Biochemist: A lone tyrosine stands out in the site on our target, a STAS domain-containing protein from Micrococcales.

The target is: MTAHDDGQPAPDGTTAHEVGTDRSNGIGAVSLLTSEVRLRLILSGEVESSLRKELTEAIDDAESTGLPVDVDTRSVTFMDSSVIALLARLAYRRPEQRLRFIDPPDLVRFLLGVTQLGAVVDVLDHDPGFPESSTAYGRPSGL

The starting minibinder is: QSEREKAEIVDSAVDALLEAKDAAYEFVEEHGGGEEGRKLKIVVKYIFLIILILLLRAVQRRR

Computed backbone of the complex, before any changes:
């Protein structure tokens, strides 16, 4: 009875999901939330060249409004150079309405640092909220 | 003005970079299918990431 086969993928390991799940379900996504006062560009998963059209369209839509843009990359697991380039272009186009990155993960923080995009964007350590639903309940206006 | 100049440089450099990356992928698809092609595409991804990093750092160093 050779019971040392436990070196194999005995799967108590919650970390076993980190790579396999991302790769097998590794579809990325781009979404743009709109409101009367700001927009939120949401990226998730593996964001690469296959999403270039969606990202370009979302950016074009956002720029057409003239409103401030927040960028939510909290669920990003990978970001390739095409995506970074498009975000960089957007960031440099808006020096007076700097993009705000919503509590980005370590990967995105690293990329902002090495590209020096941190000089042209703001990085927030929390989600400031989005107007579409959060203002209905208990936030008195005027206080 | 410096901010407008940087934005114009980034606009045209990003367009050129994305076009070059597309051409590189097309070359890999024509000459390196299968497992070798997948590895070459990974190499292309890293090369263009490095190029982008150097480009954006150079833009920040301009006066």
């Amino acid at each position: 009875m050779t019971a040392h086969d436990d070196g194999q993928p005995a799967p108590d390991g919650t970390t076993a999901h980190e790579v396999g799940t991302d790769r097998s379900n590794g579809i990325g996504a781009v979404s743009l939330l709109t409101s009367e006062v700001r927009l939120r560009l949401i990226l998730s998963g593996e964001v690469e060249s296959s999403l270039r059209k969606e990202l370009t369209e979302a950016i074009d839509d956002a720029e057409s409004t003239g409103l401030p843009v927040d960028v939510d990359t909290r669920s990003v697991t990978f970001m390739d150079s095409s995506v970074i380039a498009l975000l960089a272009r957007l960031a440099y186009r808006r020096p007076e309405q700097r993009l705000r990155f919503i509590d980005p993960p370590d990967l995105v923080r690293f990329l902002l640092g090495v590209t020096q995009l941190g000089a042209v964007v703001d990085v927030l350590d929390h989600d400031p909220g989005f107007p579409e639903s959060s203002t209905a309940y208990g936030r008195p206006s005027g206080l | 003005q410096s901010e407008r100049e940087k934005a114009e440089i980034v606009d045209s450099a990003v367009d050129a970079l994305l076009e070059a990356k597309d051409a590189a992928y097309e070359f890999v698809e024509e000459h390196g299918g299968g497992e070798e092609g997948r590895k070459l595409k990974i190499v292309v991804k890293y090369i263009f990431l490095i190029i982008l990093i150097l480009l954006l750092r150079a833009v920040q160093r301009r006066r």

Structural biologist: That is Y92, which both binder helices touch. S49, R52 and everything from F78 onward belong to the target; the other residues we discuss are the binder's. All structures and outcomes here are predicted, not measured.

Biochemist: The first variant is A7L, K21T and I53T. A7 touches Y92, I53 touches V114, and K21 salt-bridges D80 and hydrogen-bonds to S81 and S82. Would binding remain the same?

Structural biologist: No, it is predicted to fall sharply. L7 adds R93 and T53 shifts to T115, but T21 has no steady partner. Losing that polar network plausibly hurts.

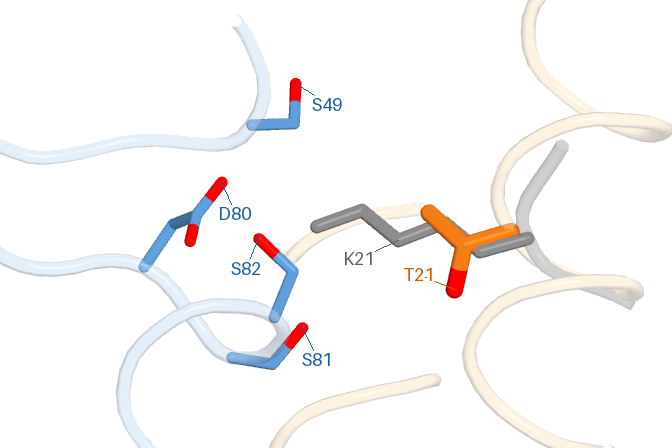
K21T near S49, D80, S81 and S82, with the old side chain gray, the new orange and target residues blue. Throughout, dashed lines are the polar contacts of just the one model drawn; a bond that most other predictions lack is treated as absent in the text.

Biochemist: Next, L17H, K21Y and Q60S. L17 has no steady partner, K21 holds that network, and Q60 hydrogen-bonds to Y92 and touches Q116. Better, worse or tie?

Structural biologist: Better, by prediction, so this becomes the incumbent, the design we build on. H17 hydrogen-bonds to S81, and Y21 to D80 while lying against S82. These gains may outweigh S60 keeping only Q116.

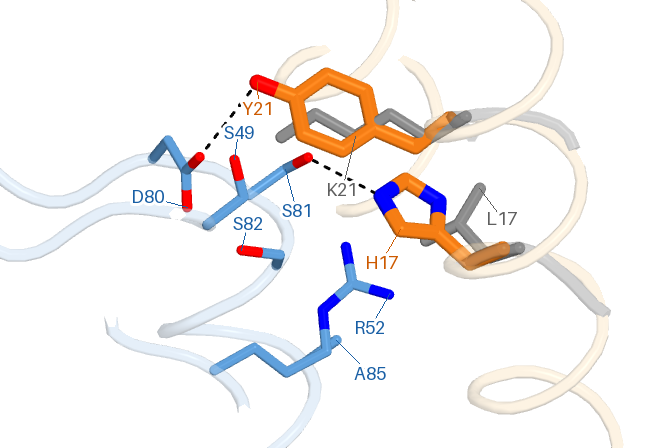
K21Y and L17H near D80, S81 and S82.

Biochemist: Would V10M, D11S, I53F and L56M improve it? V10 touches R89 and Y92, D11 salt-bridges R93, I53 meets V114, and L56 meets A88 and T115.

Structural biologist: Probably not; it looks far worse. M10 reaches A88, F53 T115 and M56 L117, but the salt bridge becomes a hydrogen bond, and R57 loses V114 and T115. Bulkier neighbours may displace it.

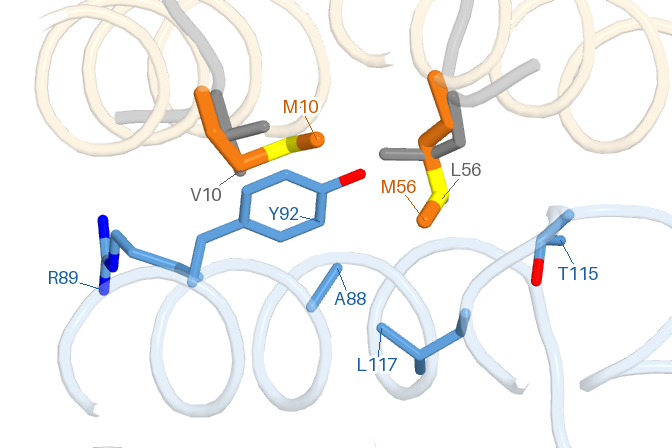
L56M and V10M near A88, Y92 and T115.

Biochemist: Would dropping the L18E, L52K, L56F and R57M variant mean missing a better binder? L18 touches R52 and S82; L52 touches S81, I84 and A85; L56 meets A88; R57 hydrogen-bonds to V114's backbone.

Structural biologist: No, predicted binding declines steeply, with no reliable docking. Putting charges where leucines pack is a likely cost.

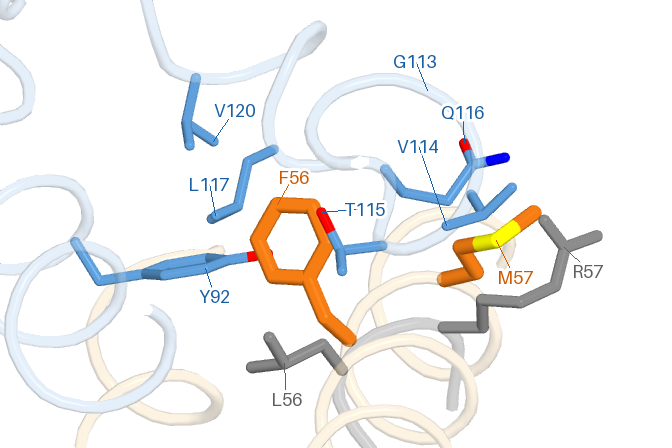
R57M and L56F laid onto the incumbent's pose, near V114, T115 and Q116.

Biochemist: K6 and V10 touch Y92, L52 meets I84, and L56 meets A88. Would binding hold steady with K6I, V10M, L52S and L56Y?

Structural biologist: No, a large decrease is expected. S52 only grazes S81, and Y56 shifts toward I84 and A85. Serine probably leaves the hydrophobic centre poorly filled.

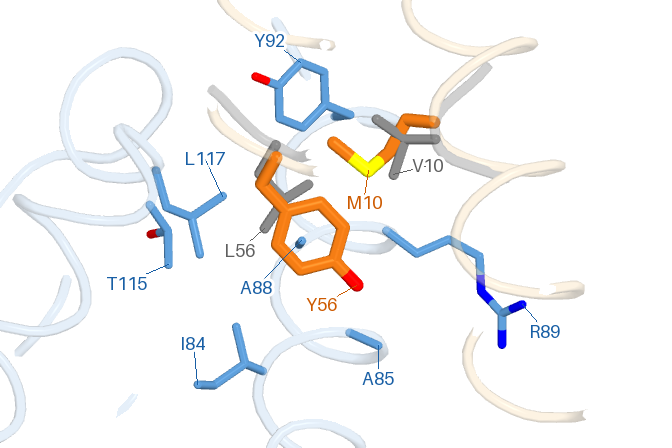
L56Y and V10M near I84, A85, A88 and Y92.

Biochemist: Tag A7D, D22N and F48Y: better, worse or tie. A7 touches Y92, D22 salt-bridges R52, and F48 grazes S81.

Structural biologist: Far worse, as modelled. N22 loses R52 and D7 hardly reaches Y92; either loss could matter. Y48 stays marginal.

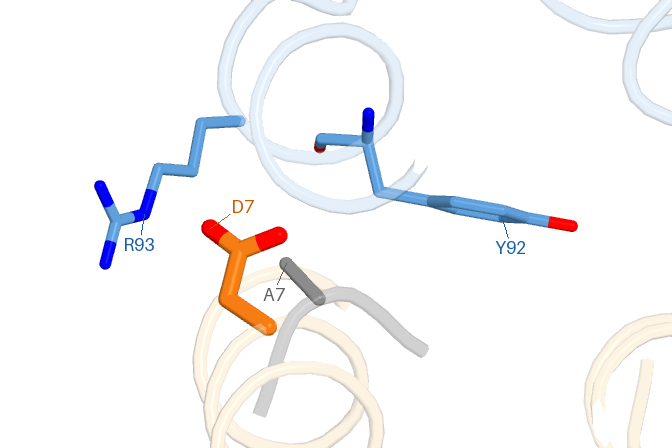
A7D near Y92 and R93.

Biochemist: Would E3P, D11V and L18F help? E3 touches P95, D11 pairs with R93, and L18 meets R52 and S82.

Structural biologist: Probably not; it looks much worse. F18 adds A85 and L86, but the R93 salt bridge and Y21's hydrogen bond to D80 vanish. Extra packing apparently cannot compensate.

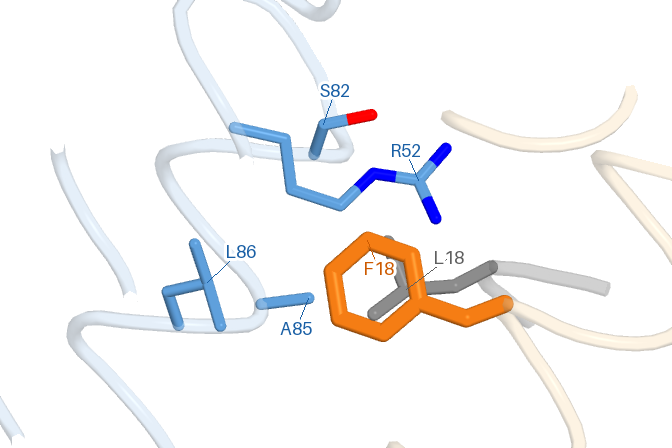
L18F near R52, S82, A85 and L86.

Biochemist: I'm tempted to skip D11S, F48L and R57L. D11 pairs with R93, F48 grazes S81, and R57 bonds to V114. Would I miss an improvement?

Structural biologist: No, predicted binding declines. S11 keeps only R89 and L57 only Q116. Serine lacks the charge and leucine the side-chain donor, which probably explains it.

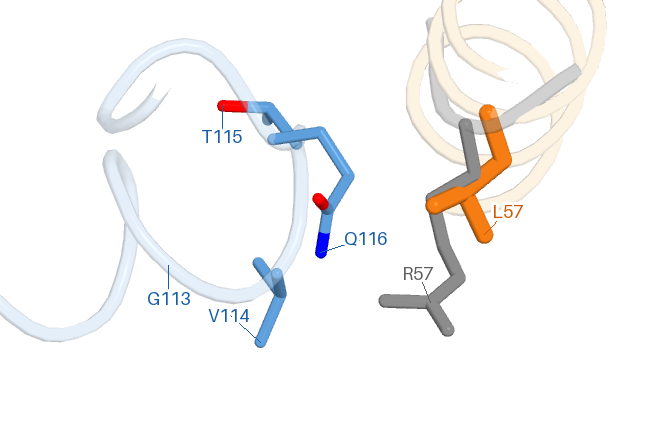
R57L near V114, T115 and Q116.

Biochemist: Would V14R, F48H, L49F and I53T leave binding unchanged? V14 sits against A85 and R89, I53 meets V114, and F48 and L49 only brush the target.

Structural biologist: No, it is predicted to drop greatly, without a dependable pose. Arginine may be too large, and too positive, beside R89.

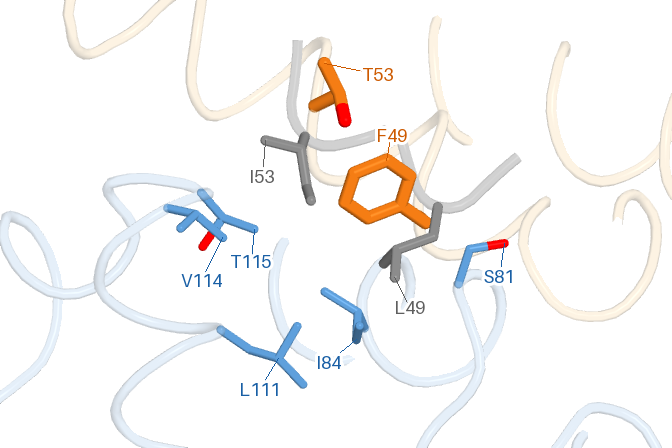
L49F and I53T laid onto the incumbent's pose, near I84, L111 and V114.

Biochemist: How would you tag K6R, D11E, L18N and F48L? K6 touches Y92, D11 pairs with R93, L18 meets R52 and S82, and F48 grazes S81.

Structural biologist: Worse, in the prediction. All four keep their partners, so the contacts don't explain it.

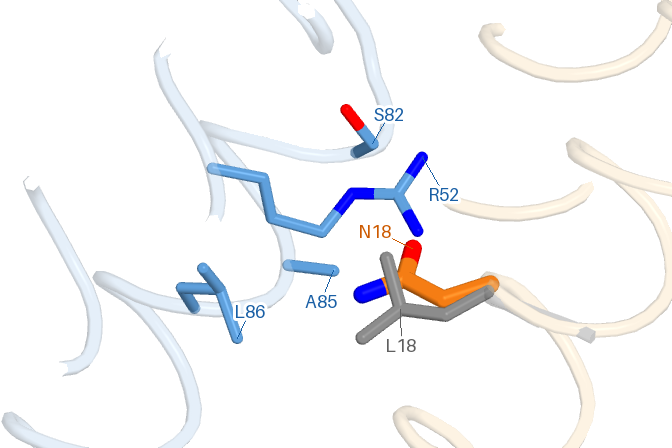
L18N near R52, S82, A85 and L86.

Biochemist: Would V14Y, L56T, R57P and S60P make it better? V14 meets A85 and R89, L56 meets A88, R57 bonds to V114, and S60 touches Q116.

Structural biologist: Probably not; it looks far worse, and its placement is uncertain. Prolines likely disrupt the second helix, and tyrosine may crowd A85.

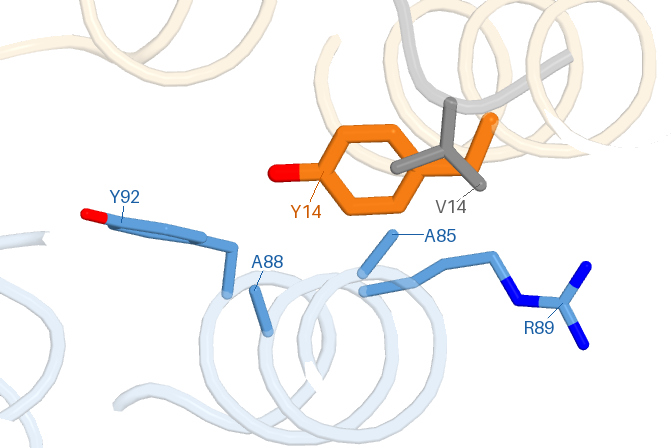
V14Y near A85, A88, R89 and Y92.

Biochemist: Would omitting E3Y, H17Q and K45M cost me a better binder? E3 touches P95, H17 bonds to S81, and K45 brushes F78.

Structural biologist: No, computed binding weakens. Y3 adds Y92 and V120, and M45 rests against F78 and D80, but Q17 loses the S81 hydrogen bond, which may matter more.

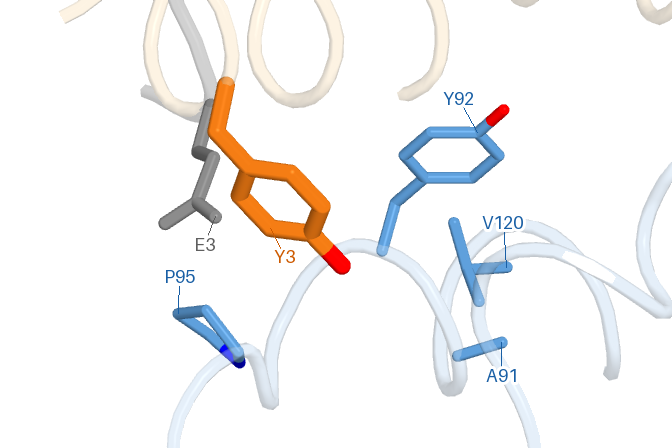
E3Y near Y92, P95 and V120.

Biochemist: A7 touches Y92, V14 meets A85 and R89, and R57 bonds to V114. With only A7L, V14Q and R57Y, would binding stay the same?

Structural biologist: No, the predicted loss is large, and no convincing complex emerges. Every V14 replacement so far fares this way, suggesting a tight fit, though none comes alone.

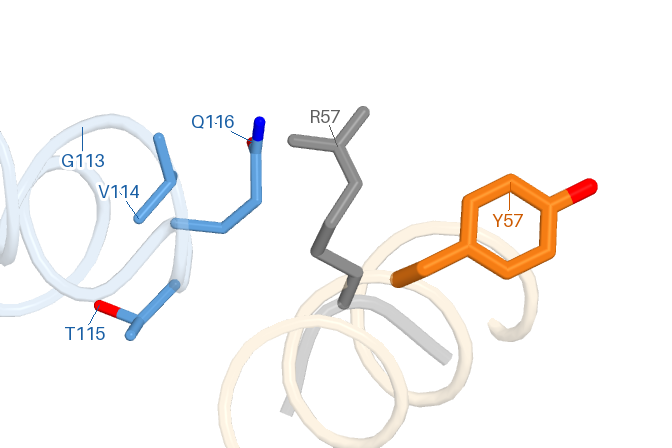
R57Y laid onto the incumbent's pose, near V114, T115 and Q116.

Biochemist: Better, worse or tie for D11S, Y21K and L52Y? D11 pairs with R93, Y21 bonds to D80, and L52 covers S81, I84 and A85.

Structural biologist: Predicted far worse, with no trustworthy pose. The starting design docks with K21, so I suspect crowding by Y52 or the loss of D11's charge.

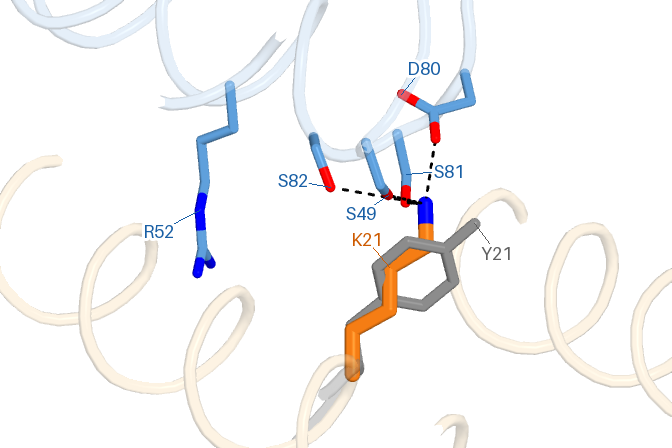
Y21K near D80, S81 and S82.

Biochemist: Would E3P, L18P, K41R and S60A improve things? E3 touches P95, L18 meets R52 and S82, S60 touches Q116, and K41 has no steady partner.

Structural biologist: Probably not; it looks much worse and finds no clear placement. P18, within the first helix, is the likeliest cause.

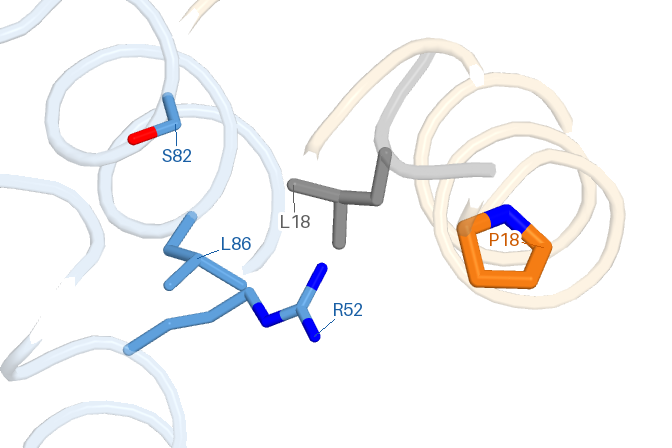
L18P near R52, S82 and L86.

Biochemist: Suppose I drop L18P, D22P and F48A. L18 and D22 both engage R52, while F48 grazes S81. Am I missing a better binder?

Structural biologist: No, expected binding falls steeply, and the docking is unreliable. Prolines lack backbone hydrogen-bond donors and probably break the helix facing R52.

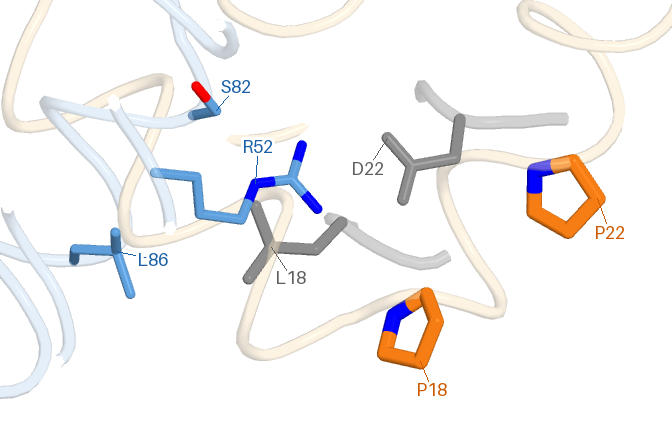
L18P and D22P laid onto the incumbent's pose, near R52, S82 and L86.

Biochemist: Would V10A, L18M and L56F leave binding as it is? V10 touches R89 and Y92, L18 meets R52 and S82, and L56 meets A88 and T115.

Structural biologist: No, modelled binding is far weaker. M18 adds L86, but A10 loses R89 and F56 trades T115 for Y92. The original shapes seem to fit better.

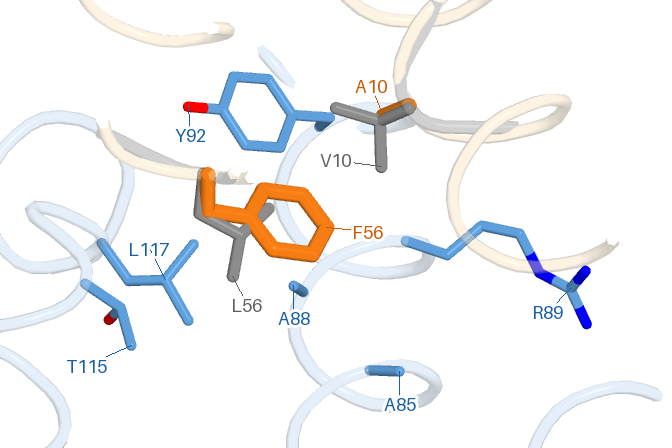
L56F and V10A near A88, R89, Y92 and T115.

Biochemist: Tag Y25E, Y46V, S60A and R63P. S60 touches Q116; the others have no steady partners.

Structural biologist: Better, by prediction, so it becomes the incumbent. E25 hydrogen-bonds to S49, and K45 gains a salt bridge with D80, perhaps offsetting repulsion between E25 and D80. A60 keeps Q116, while V46 and the loop residue P63 make no steady contact. No single mutation can take the credit.

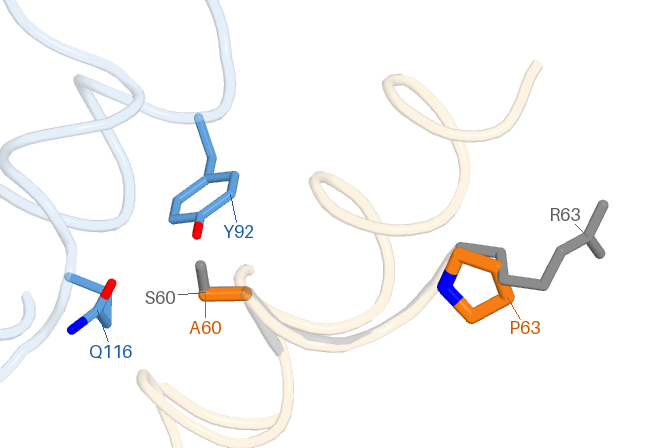
S60A and R63P with Y92 and Q116.

Biochemist: Which design is best overall?

Structural biologist: The predictions favor that one, carrying L17H, K21Y, Y25E, Y46V, Q60A and R63P relative to the start: QSEREKAEIVDSAVDAHLEAYDAAEEFVEEHGGGEEGRKLKIVVKVIFLIILILLLRAVARRP

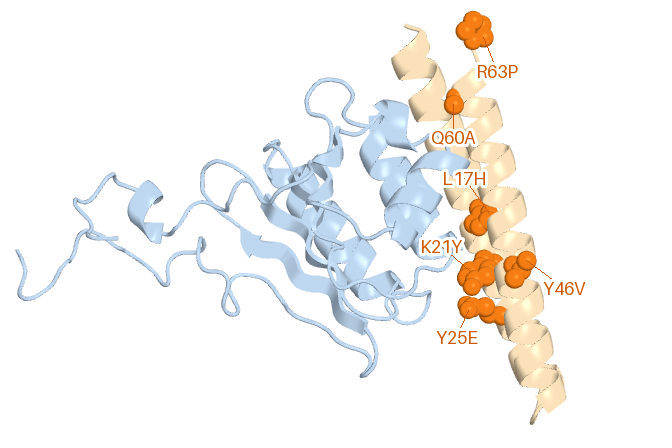
The final complex, target pale blue and binder pale orange, with side chains that differ from the start as orange spheres.

Biochemist: So what does this target want?

Structural biologist: The mutations come in groups, so individual preferences are inferences. The predictions favor an aliphatic centre: V10 and V14 against R89, L18 by S82, L52 on I84 and A85, I53 on V114, and L56 on A88, with small A7 beside Y92.

Around it, they favor acidic D11, D15 and D22 facing R93, R89 and R52, and R57 donating to V114's backbone. Both improvements add polar contacts around S49, D80 and S81, through H17, Y21, E25 and K45.

They disfavor prolines within the contacting helices, bulky or polar replacements at positions 14, 52 and 56, and giving up salt bridges or hydrogen bonds merely for more hydrophobic packing.